Side-chain edits in a minibinder against an ASCH domain-containing protein

The target is an ASCH domain-containing protein from Planctomycetota: MLLMKKAFFEAIRSGRKTVTLRCWRHQRVAPGQVHTVPGLGKVRIESVEAVRLSSVTDADAAADGFRSVAELRKALKKMYPSLRRAGGRGQVYAVRFTFLDKTAPKAKSRRPKSP

The starting minibinder is: SAERRVLKLLEKGELPAQEIIAAGANIAAYAKKKKDSKLLEEAKNVIAYLIGYGDKKYSELSENQKEFVEEAVRMFGDDPAFKELEERLKQ

Backbone model:
Amino acid sequence: MLLMKKAFFEAIRSGRKTVTLRCWRHQRVAPGQVHTVPGLGKVRIESVEAVRLSSVTDADAAADGFRSVAELRKALKKMYPSLRRAGGRGQVYAVRFTFLDKTAPKAKSRRPKSP
Amino acid sequence: SAERRVLKLLEKGELPAQEIIAAGANIAAYAKKKKDSKLLEEAKNVIAYLIGYGDKKYSELSENQKEFVEEAVRMFGDDPAFKELEERLKQ
């Protein structure tokens, strides 16, 4: 399972968003894995790279769905207090992915809770 | 409260998974801001259940599992999902 904001769903479907940066203590996904994004569909993990926040570029930010690296860094520091303390030396995982369910039907409740 | 009524509806699992997780995270972020530790625990337990940790309360989770619940709260804390659900419940 990989959580995504609904605001990014259209960018993911269109292929404009192919990266998500995460400040995890440990890597939670690996290349080749398929994960469900609740409310959207499935993604395949293409690569996972640990990078310093200071090495993230405007191109990386655009691929993550942000207008600039400054906007992305602000959002990450708000979301992850440890990055506020570490600053540009803080480490994040750059998770690159491909959206798989371009033609998937709308998901609905599939099963009652009881057999 | 309206928050607790929504949490009970989320536990039923009758809503789309994205809206359920986002609304639980909204309530958790609100409870954290208000320093309502009881409501915060209740919201985190609902999120843990929805993510698939359903046998365990938040306090019983591993550090890795707790970090995932906390990521959900931070990611969806400002999402309008709770307000949208609350409005539907008034009708």
């Amino acid at each position: 399972m990989l959580l995504m904001k609904k605001a990014f769903f259209e960018a993911i479907r269109s292929g404009r968003k192919t990266v998500t940066l995460r400040c995890w203590r440990h890597q939670r996904v690996a290349p080749g894995q398929v994960h469900t994004v609740p409310g959207l569909g499935k993604v395949r993990i293409e690569s996972v790279e640990a990078v310093r926040l200071s090495s993230v570029t405007d191109a990386d930010a655009a691929a993550d769905g942000f207008r600039s690296v400054a906007e992305l860094r602000k959002a990450l520091k708000k979301m992850y207090p440890s990055l506020r303390r570490a600053g540009g030396r803080g480490q994040v995982y750059a998770v690159r992915f491909t959206f798989l369910d371009k033609t998937a039907p709308k998901a609905k409740s599939r099963r009652p809770k009881s057999p | 409260s309206a928050e607790r009524r929504v949490l009970k509806l989320l536990e039923k699992g009758e809503l789309p998974a994205q809206e359920i997780i986002a609304a639980g995270a909204n309530i958790a972020a609100y409870a954290k801001k208000k320093k309502d530790s009881k409501l915060l625990e209740e919201a985190k337990n609902v999120i843990a259940y929805l993510i698939g940790y359903g046998d365990k309360k938040y306090s019983e989770l591993s550090e890795n599992q707790k970090e995932f619940v906390e990521e959900a709260v931070r990611m969806f804390g400002d999402d309008p999902a709770f307000k949208e659900l609350e409005e539907r419940l008034k009708q």

All structures and binding effects described here are computed predictions, not measurements.

The first mutant combines R74I and M75D in binder helix 4 with D78W in the following loop. In the starting design, Arg74 rests against target Met79, Met75 nestles among target Leu3, Met4, Lys5 and Met79, and Asp78 forms a salt bridge with target Lys78. Predicted affinity falls sharply, so the start remains the running best. No reliable bound structure emerges. Putting a carboxylate into a largely greasy patch is a plausible cause, but the three effects cannot be separated.

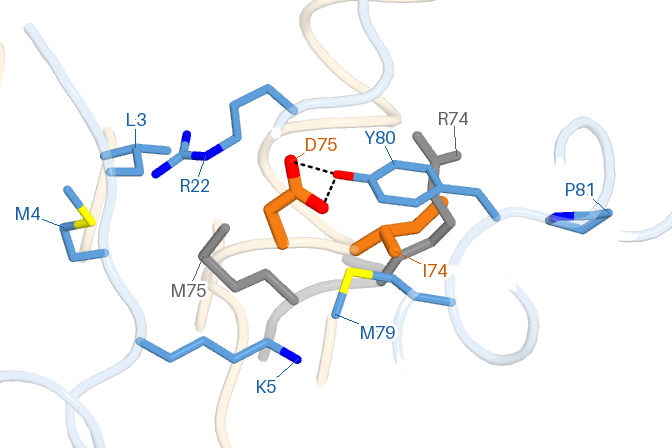
M75D and R74I near target Leu3, Met4, Lys5 and Met79, with old side chains in gray, new ones in orange and target residues in blue. These views use one predicted model apiece and draw its polar contacts as dashes; the text counts only contacts that most of the models share.

M75Y changes only the methionine lying between target Met79 and the target's N-terminal loop. The calculation disfavors it. The tyrosine's contacts are uncertain, though a rigid ring probably fits this space less well than a flexible, nonpolar chain.

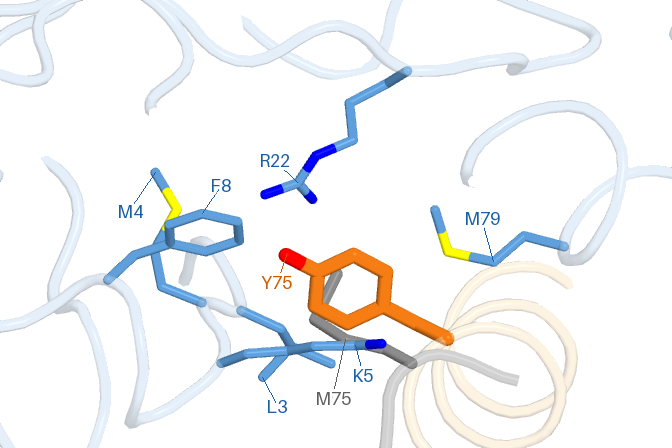
M75Y among target Leu3, Met4, Lys5 and Met79.

D78K reverses the charge of the binder loop residue paired with target Lys78. Predicted binding is reduced, and the binder's placement becomes unclear. The simplest reading is that an attraction gives way to repulsion between two lysines.

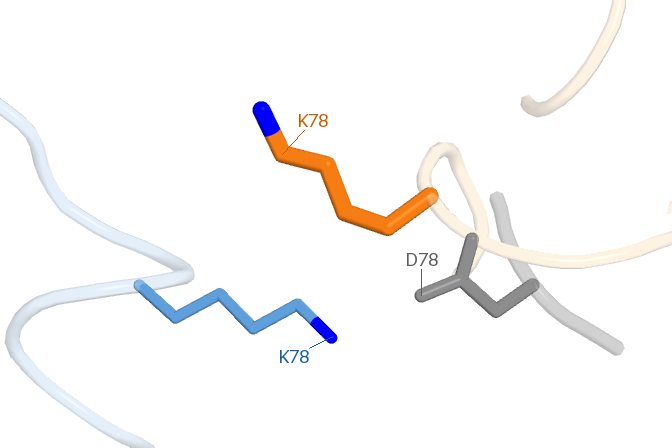
D78K beside target Lys78.

In binder helix 2, Q18K replaces a glutamine that only grazes target Met4, Lys6, Phe9, Pro38 and Gly39. Predicted affinity falls. There is no dependable complex to inspect, but a long, positive side chain may be unwelcome so near target Lys6.

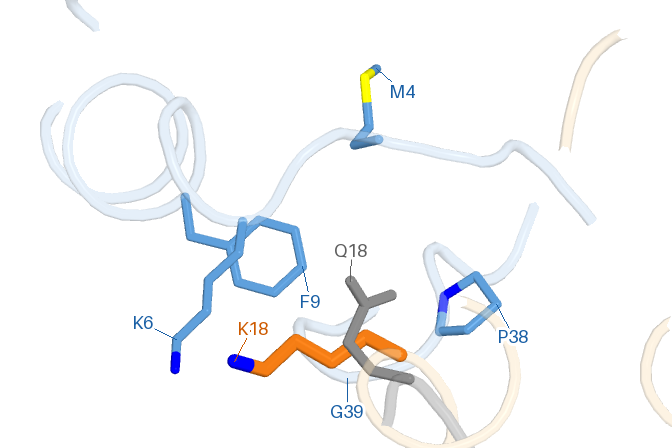
Q18K near target Met4, Lys6, Phe9 and Pro38.

E71L alters a helix 4 glutamate that forms a salt bridge with target Arg22 and hydrogen bonds with target Trp24 and Tyr80. This mutant is strongly disfavored by the calculation and finds no well-defined binding mode. Leucine's side chain can make none of those bonds, which suggests that this polar network anchors the binder.

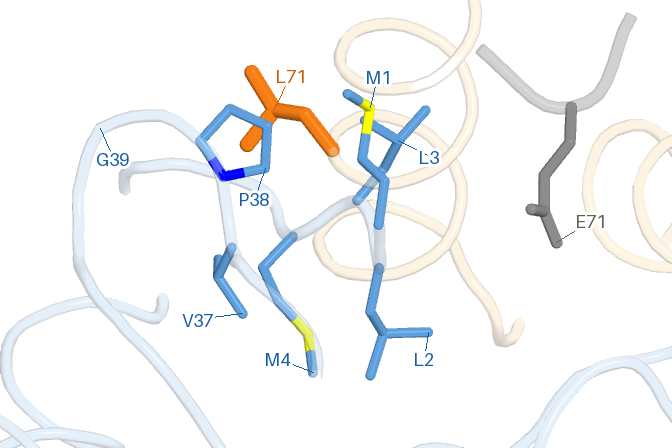
E71L laid onto the earlier design's pose, with target Met1, Leu3, Met4 and Pro38 drawn.

M75P puts proline in place of the helix 4 methionine that contacts target Leu3, Met4, Lys5 and Met79. Predicted binding is greatly reduced, and the complex cannot be modelled with confidence. Proline lacks both methionine's reach and a backbone NH, so it may distort the helix as well as vacate the patch.

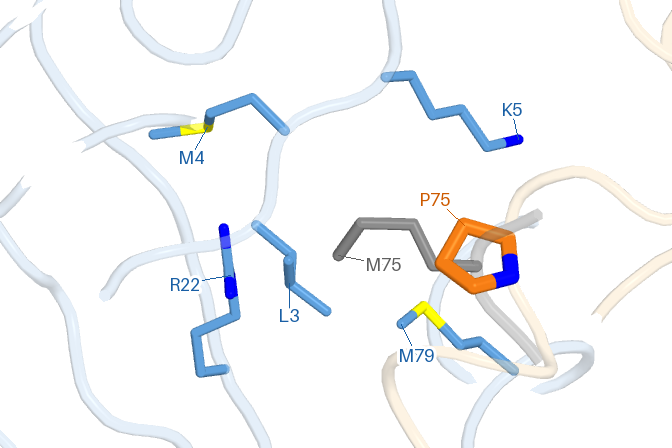
M75P laid onto the earlier design's pose, with target Leu3, Met4, Lys5 and Met79.

The next mutant joins K44Y in helix 3 with N64S and E67R in helix 4. Lys44 has no consistent target partner, Asn64 brushes target Arg28, and Glu67 forms salt bridges with target Arg25 and Arg28. Predicted affinity drops steeply, leaving no trustworthy new contacts. An arginine facing two target arginines is the likeliest problem, although E67R is not tested alone.

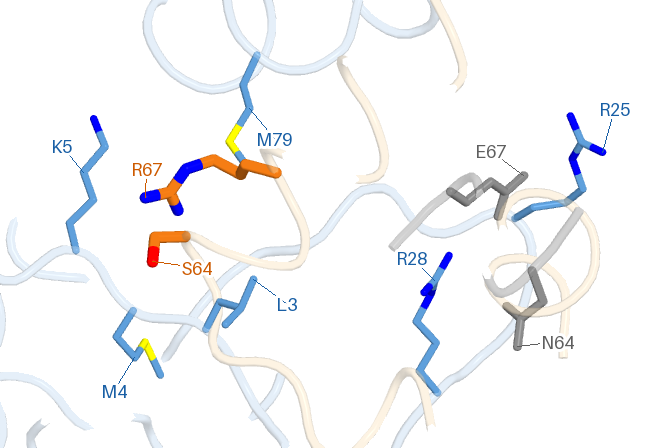
E67R and N64S laid onto the earlier design's pose, with target residues including Arg25 and Arg28.

Q18S, I51M and F68Y span binder helices 2, 3 and 4. Gln18 lies loosely by target Pro38 and its neighbors, Ile51 contacts target Met1, and Phe68 sits against target Met1, Leu3 and Arg28. Predicted affinity rises, and all three edits enter the running best. Ser18 settles against target Pro38, while Met51 only skims target Met1 and Leu3. Tyr68 keeps the contact with target Arg28 and adds a hydrogen bond to the backbone of target Met1. That bond or the closer fit of the small serine could help, but no single edit can take the credit.

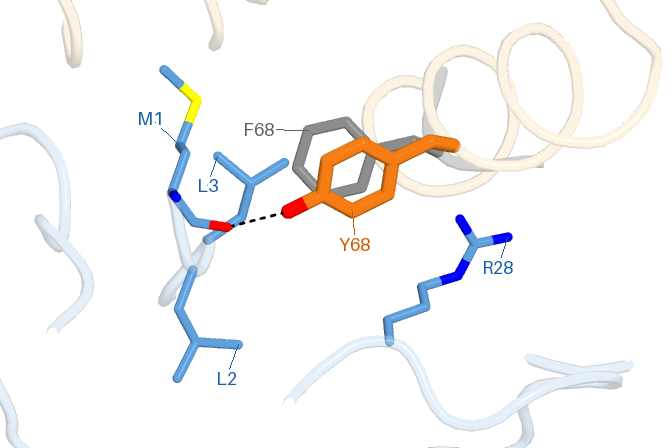
F68Y with target Met1, Leu2, Leu3 and Arg28.

D79S changes a binder loop aspartate that makes no lasting contact with the target. The calculation favors the edit, and it is carried forward. Serine has no regular partner either, so contacts do not explain the gain. An effect on loop shape or local charge is possible.

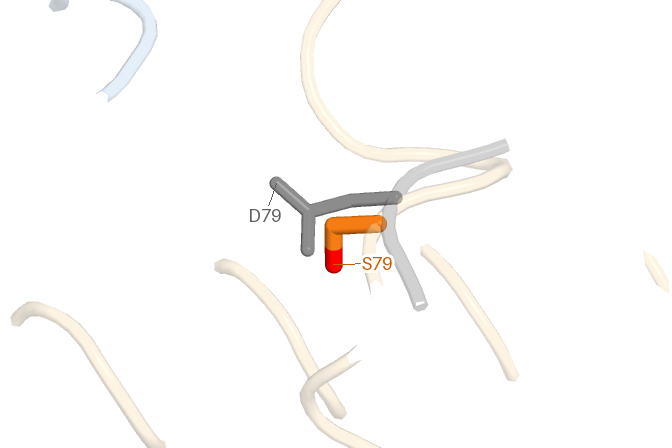
D79S, with no target residue close enough to be drawn.

F76Y adds a hydroxyl to the helix 4 ring lying against target Leu3 and Met4. Compared with the running best, predicted binding is sharply reduced. Tyr76 keeps both contacts and even hydrogen bonds to the backbone of target Met4, but binder Ile21 loses its contact with target Pro38. Accommodating the hydroxyl may shift the binder at a cost that the new bond cannot repay.

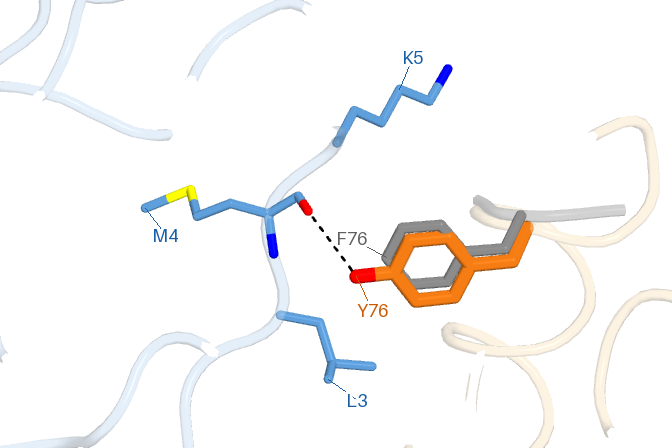
F76Y with target Leu3, Met4 and Lys5.

R74M replaces the helix 4 arginine, which in the running best leans on target Met79 and Pro81. Predicted affinity falls. The methionine still reaches target Met79 but misses Pro81, so arginine's length or polar tip appears useful here.

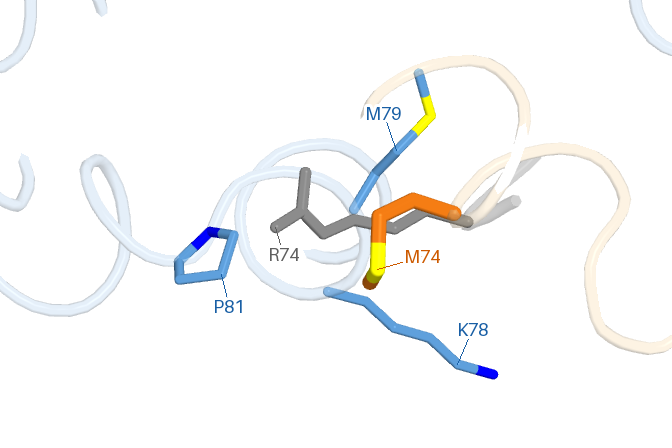
R74M near target Lys78, Met79 and Pro81.

A72V, R74K and D78K come together in helix 4 and the adjoining loop. Ala72 lightly touches target Leu3, Arg74 meets target Met79 and Pro81, and Asp78 by now has no persistent partner. The combination is heavily disfavored by the calculation, with no credible docked arrangement. Valine may crowd target Leu3 or weaken the helix, and D78K was already unfavorable in the starting design, but each edit's share is unknown.

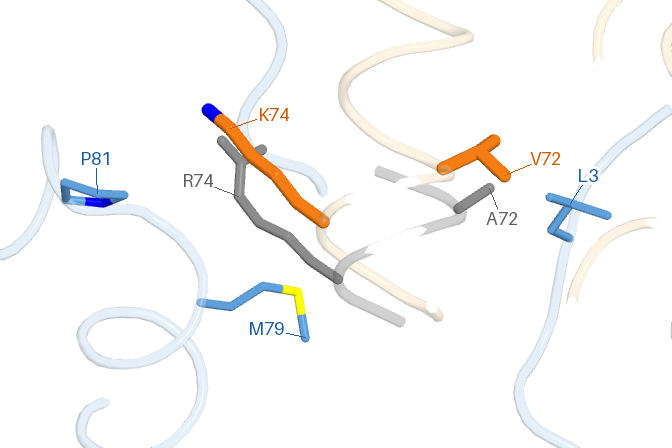
R74K and A72V with target Leu3, Met79 and Pro81.

In the same stretch, R74H, M75S and D78E change the arginine by target Met79 and Pro81, the methionine spanning target Leu3 to Lys5 and Met79, and the unpaired aspartate. A large fall in predicted affinity follows, and the binding mode is unresolved. Serine is probably too small and polar to replace Met75, although the other edits may contribute.

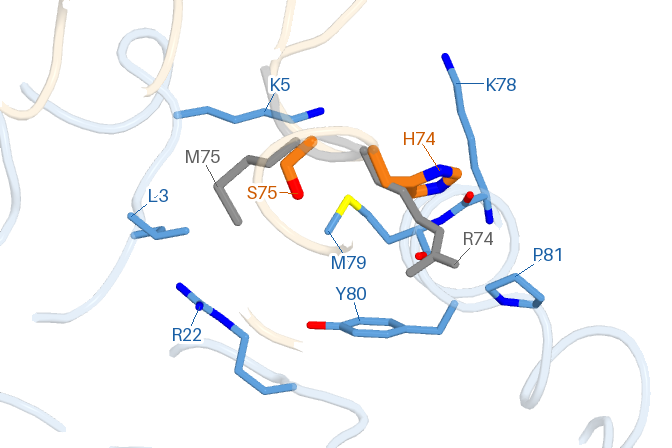
M75S and R74H laid onto the earlier design's pose, with target Leu3, Lys5, Met79 and Pro81.

Y68F, E71R and M75K run along one face of helix 4. Tyr68 bonds to the backbone of target Met1, Glu71 holds target Arg22, Trp24 and Tyr80, and Met75 fills the patch around target Leu3 and Met79. Predicted binding is severely reduced, and no clear complex forms in the model. Arg71 would plausibly repel target Arg22, while Lys75 would bring charge into a mostly nonpolar site.

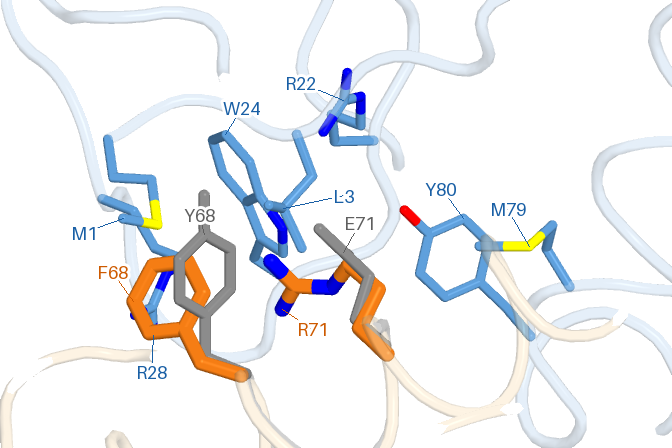
Y68F and E71R laid onto the earlier design's pose, with target Met1, Arg22, Trp24 and Tyr80.

Y68Q alone swaps out the tyrosine that bonds to the target Met1 backbone and touches target Leu3 and Arg28. Predicted binding is essentially unchanged, and the running best keeps Tyr68. Gln68 retains only the contact with target Arg28, while binder Glu71 gains a salt bridge to that same arginine. The new pairing may offset the losses, so neither the ring nor its hydrogen bond seems indispensable.

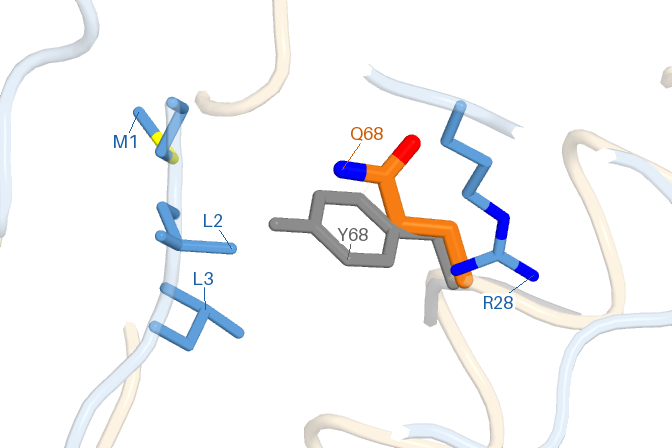
Y68Q with target Met1, Leu2, Leu3 and Arg28.

L50Y enlarges a helix 3 leucine that just reaches target Met1. The edit is disfavored by the calculation. Tyr50 makes the same marginal contact, while binder Glu71 gains a contact with target Met79 and binder Ile21 loses target Pro38. The extra bulk may nudge the binder into a less favorable position.

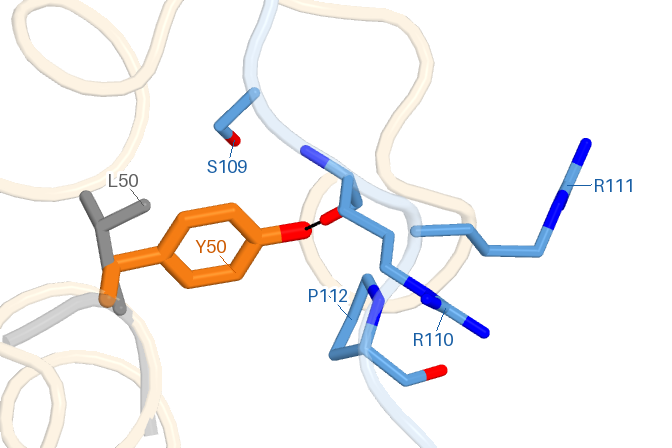
L50Y with the old binder laid onto the new pose, showing target Ser109, Arg110, Arg111 and Pro112.

L50A shortens that same leucine at the edge of target Met1. Predicted binding is improved, and the edit joins the running best. Ala50 itself still hardly meets the target, but neighboring Met51 now rests firmly against target Met1. Removing bulk probably lets helix 3 settle more closely.

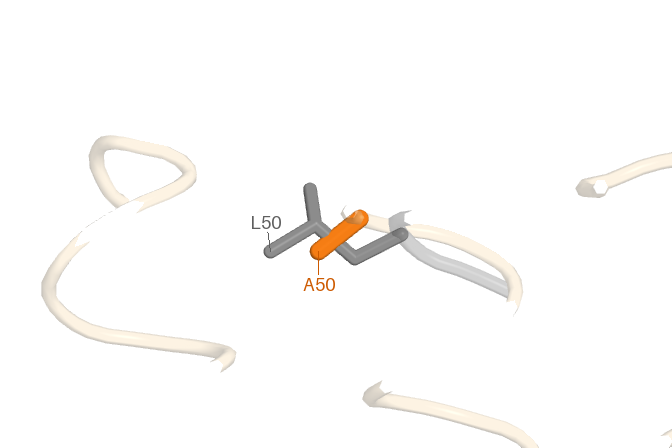
L50A, with no target residue near enough to be drawn.

The best design overall carries Q18S, L50A, I51M, F68Y and D79S, and its predicted binding is far better than the start's: SAERRVLKLLEKGELPASEIIAAGANIAAYAKKKKDSKLLEEAKNVIAYAMGYGDKKYSELSENQKEYVEEAVRMFGDSPAFKELEERLKQ

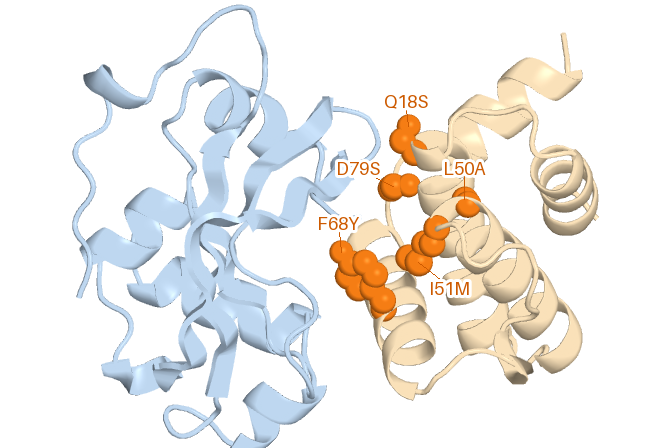
The whole final complex, with the target in pale blue, the binder in pale orange and side chains that differ from the start as orange spheres.

The predictions favor a binder whose helix 4 carries most of the interface. Position 71 calls for a glutamate to engage target Arg22, Trp24 and Tyr80. A flexible methionine at 75 and a phenylalanine at 76 cover target Leu3 and Met4, with Met75 also reaching target Lys5 and Met79. Arginine at 74 lies along target Met79 and hydrogen bonds to its backbone. Binder Asn64, Glu67 and Tyr68 meet the basic patch of target Arg25 and Arg28. Tyr68 also bonds to the backbone of target Met1 and Leu3, although glutamine there fares about as well.

Around that core, the calculation prefers designs with small residues at 18 and 50, nonpolar Ile21 and Met51 against target Met1 and Leu3, and serine at binder position 79. Ser18 and Met51 are supported only as part of a combined mutant. It disfavors losing the carboxylate at 71, a ring or proline at 75, a hydroxyl on the ring at 76 and extra bulk at 50. Mutants that place new positive charge near this target's lysines and arginines are also consistently predicted to bind less well.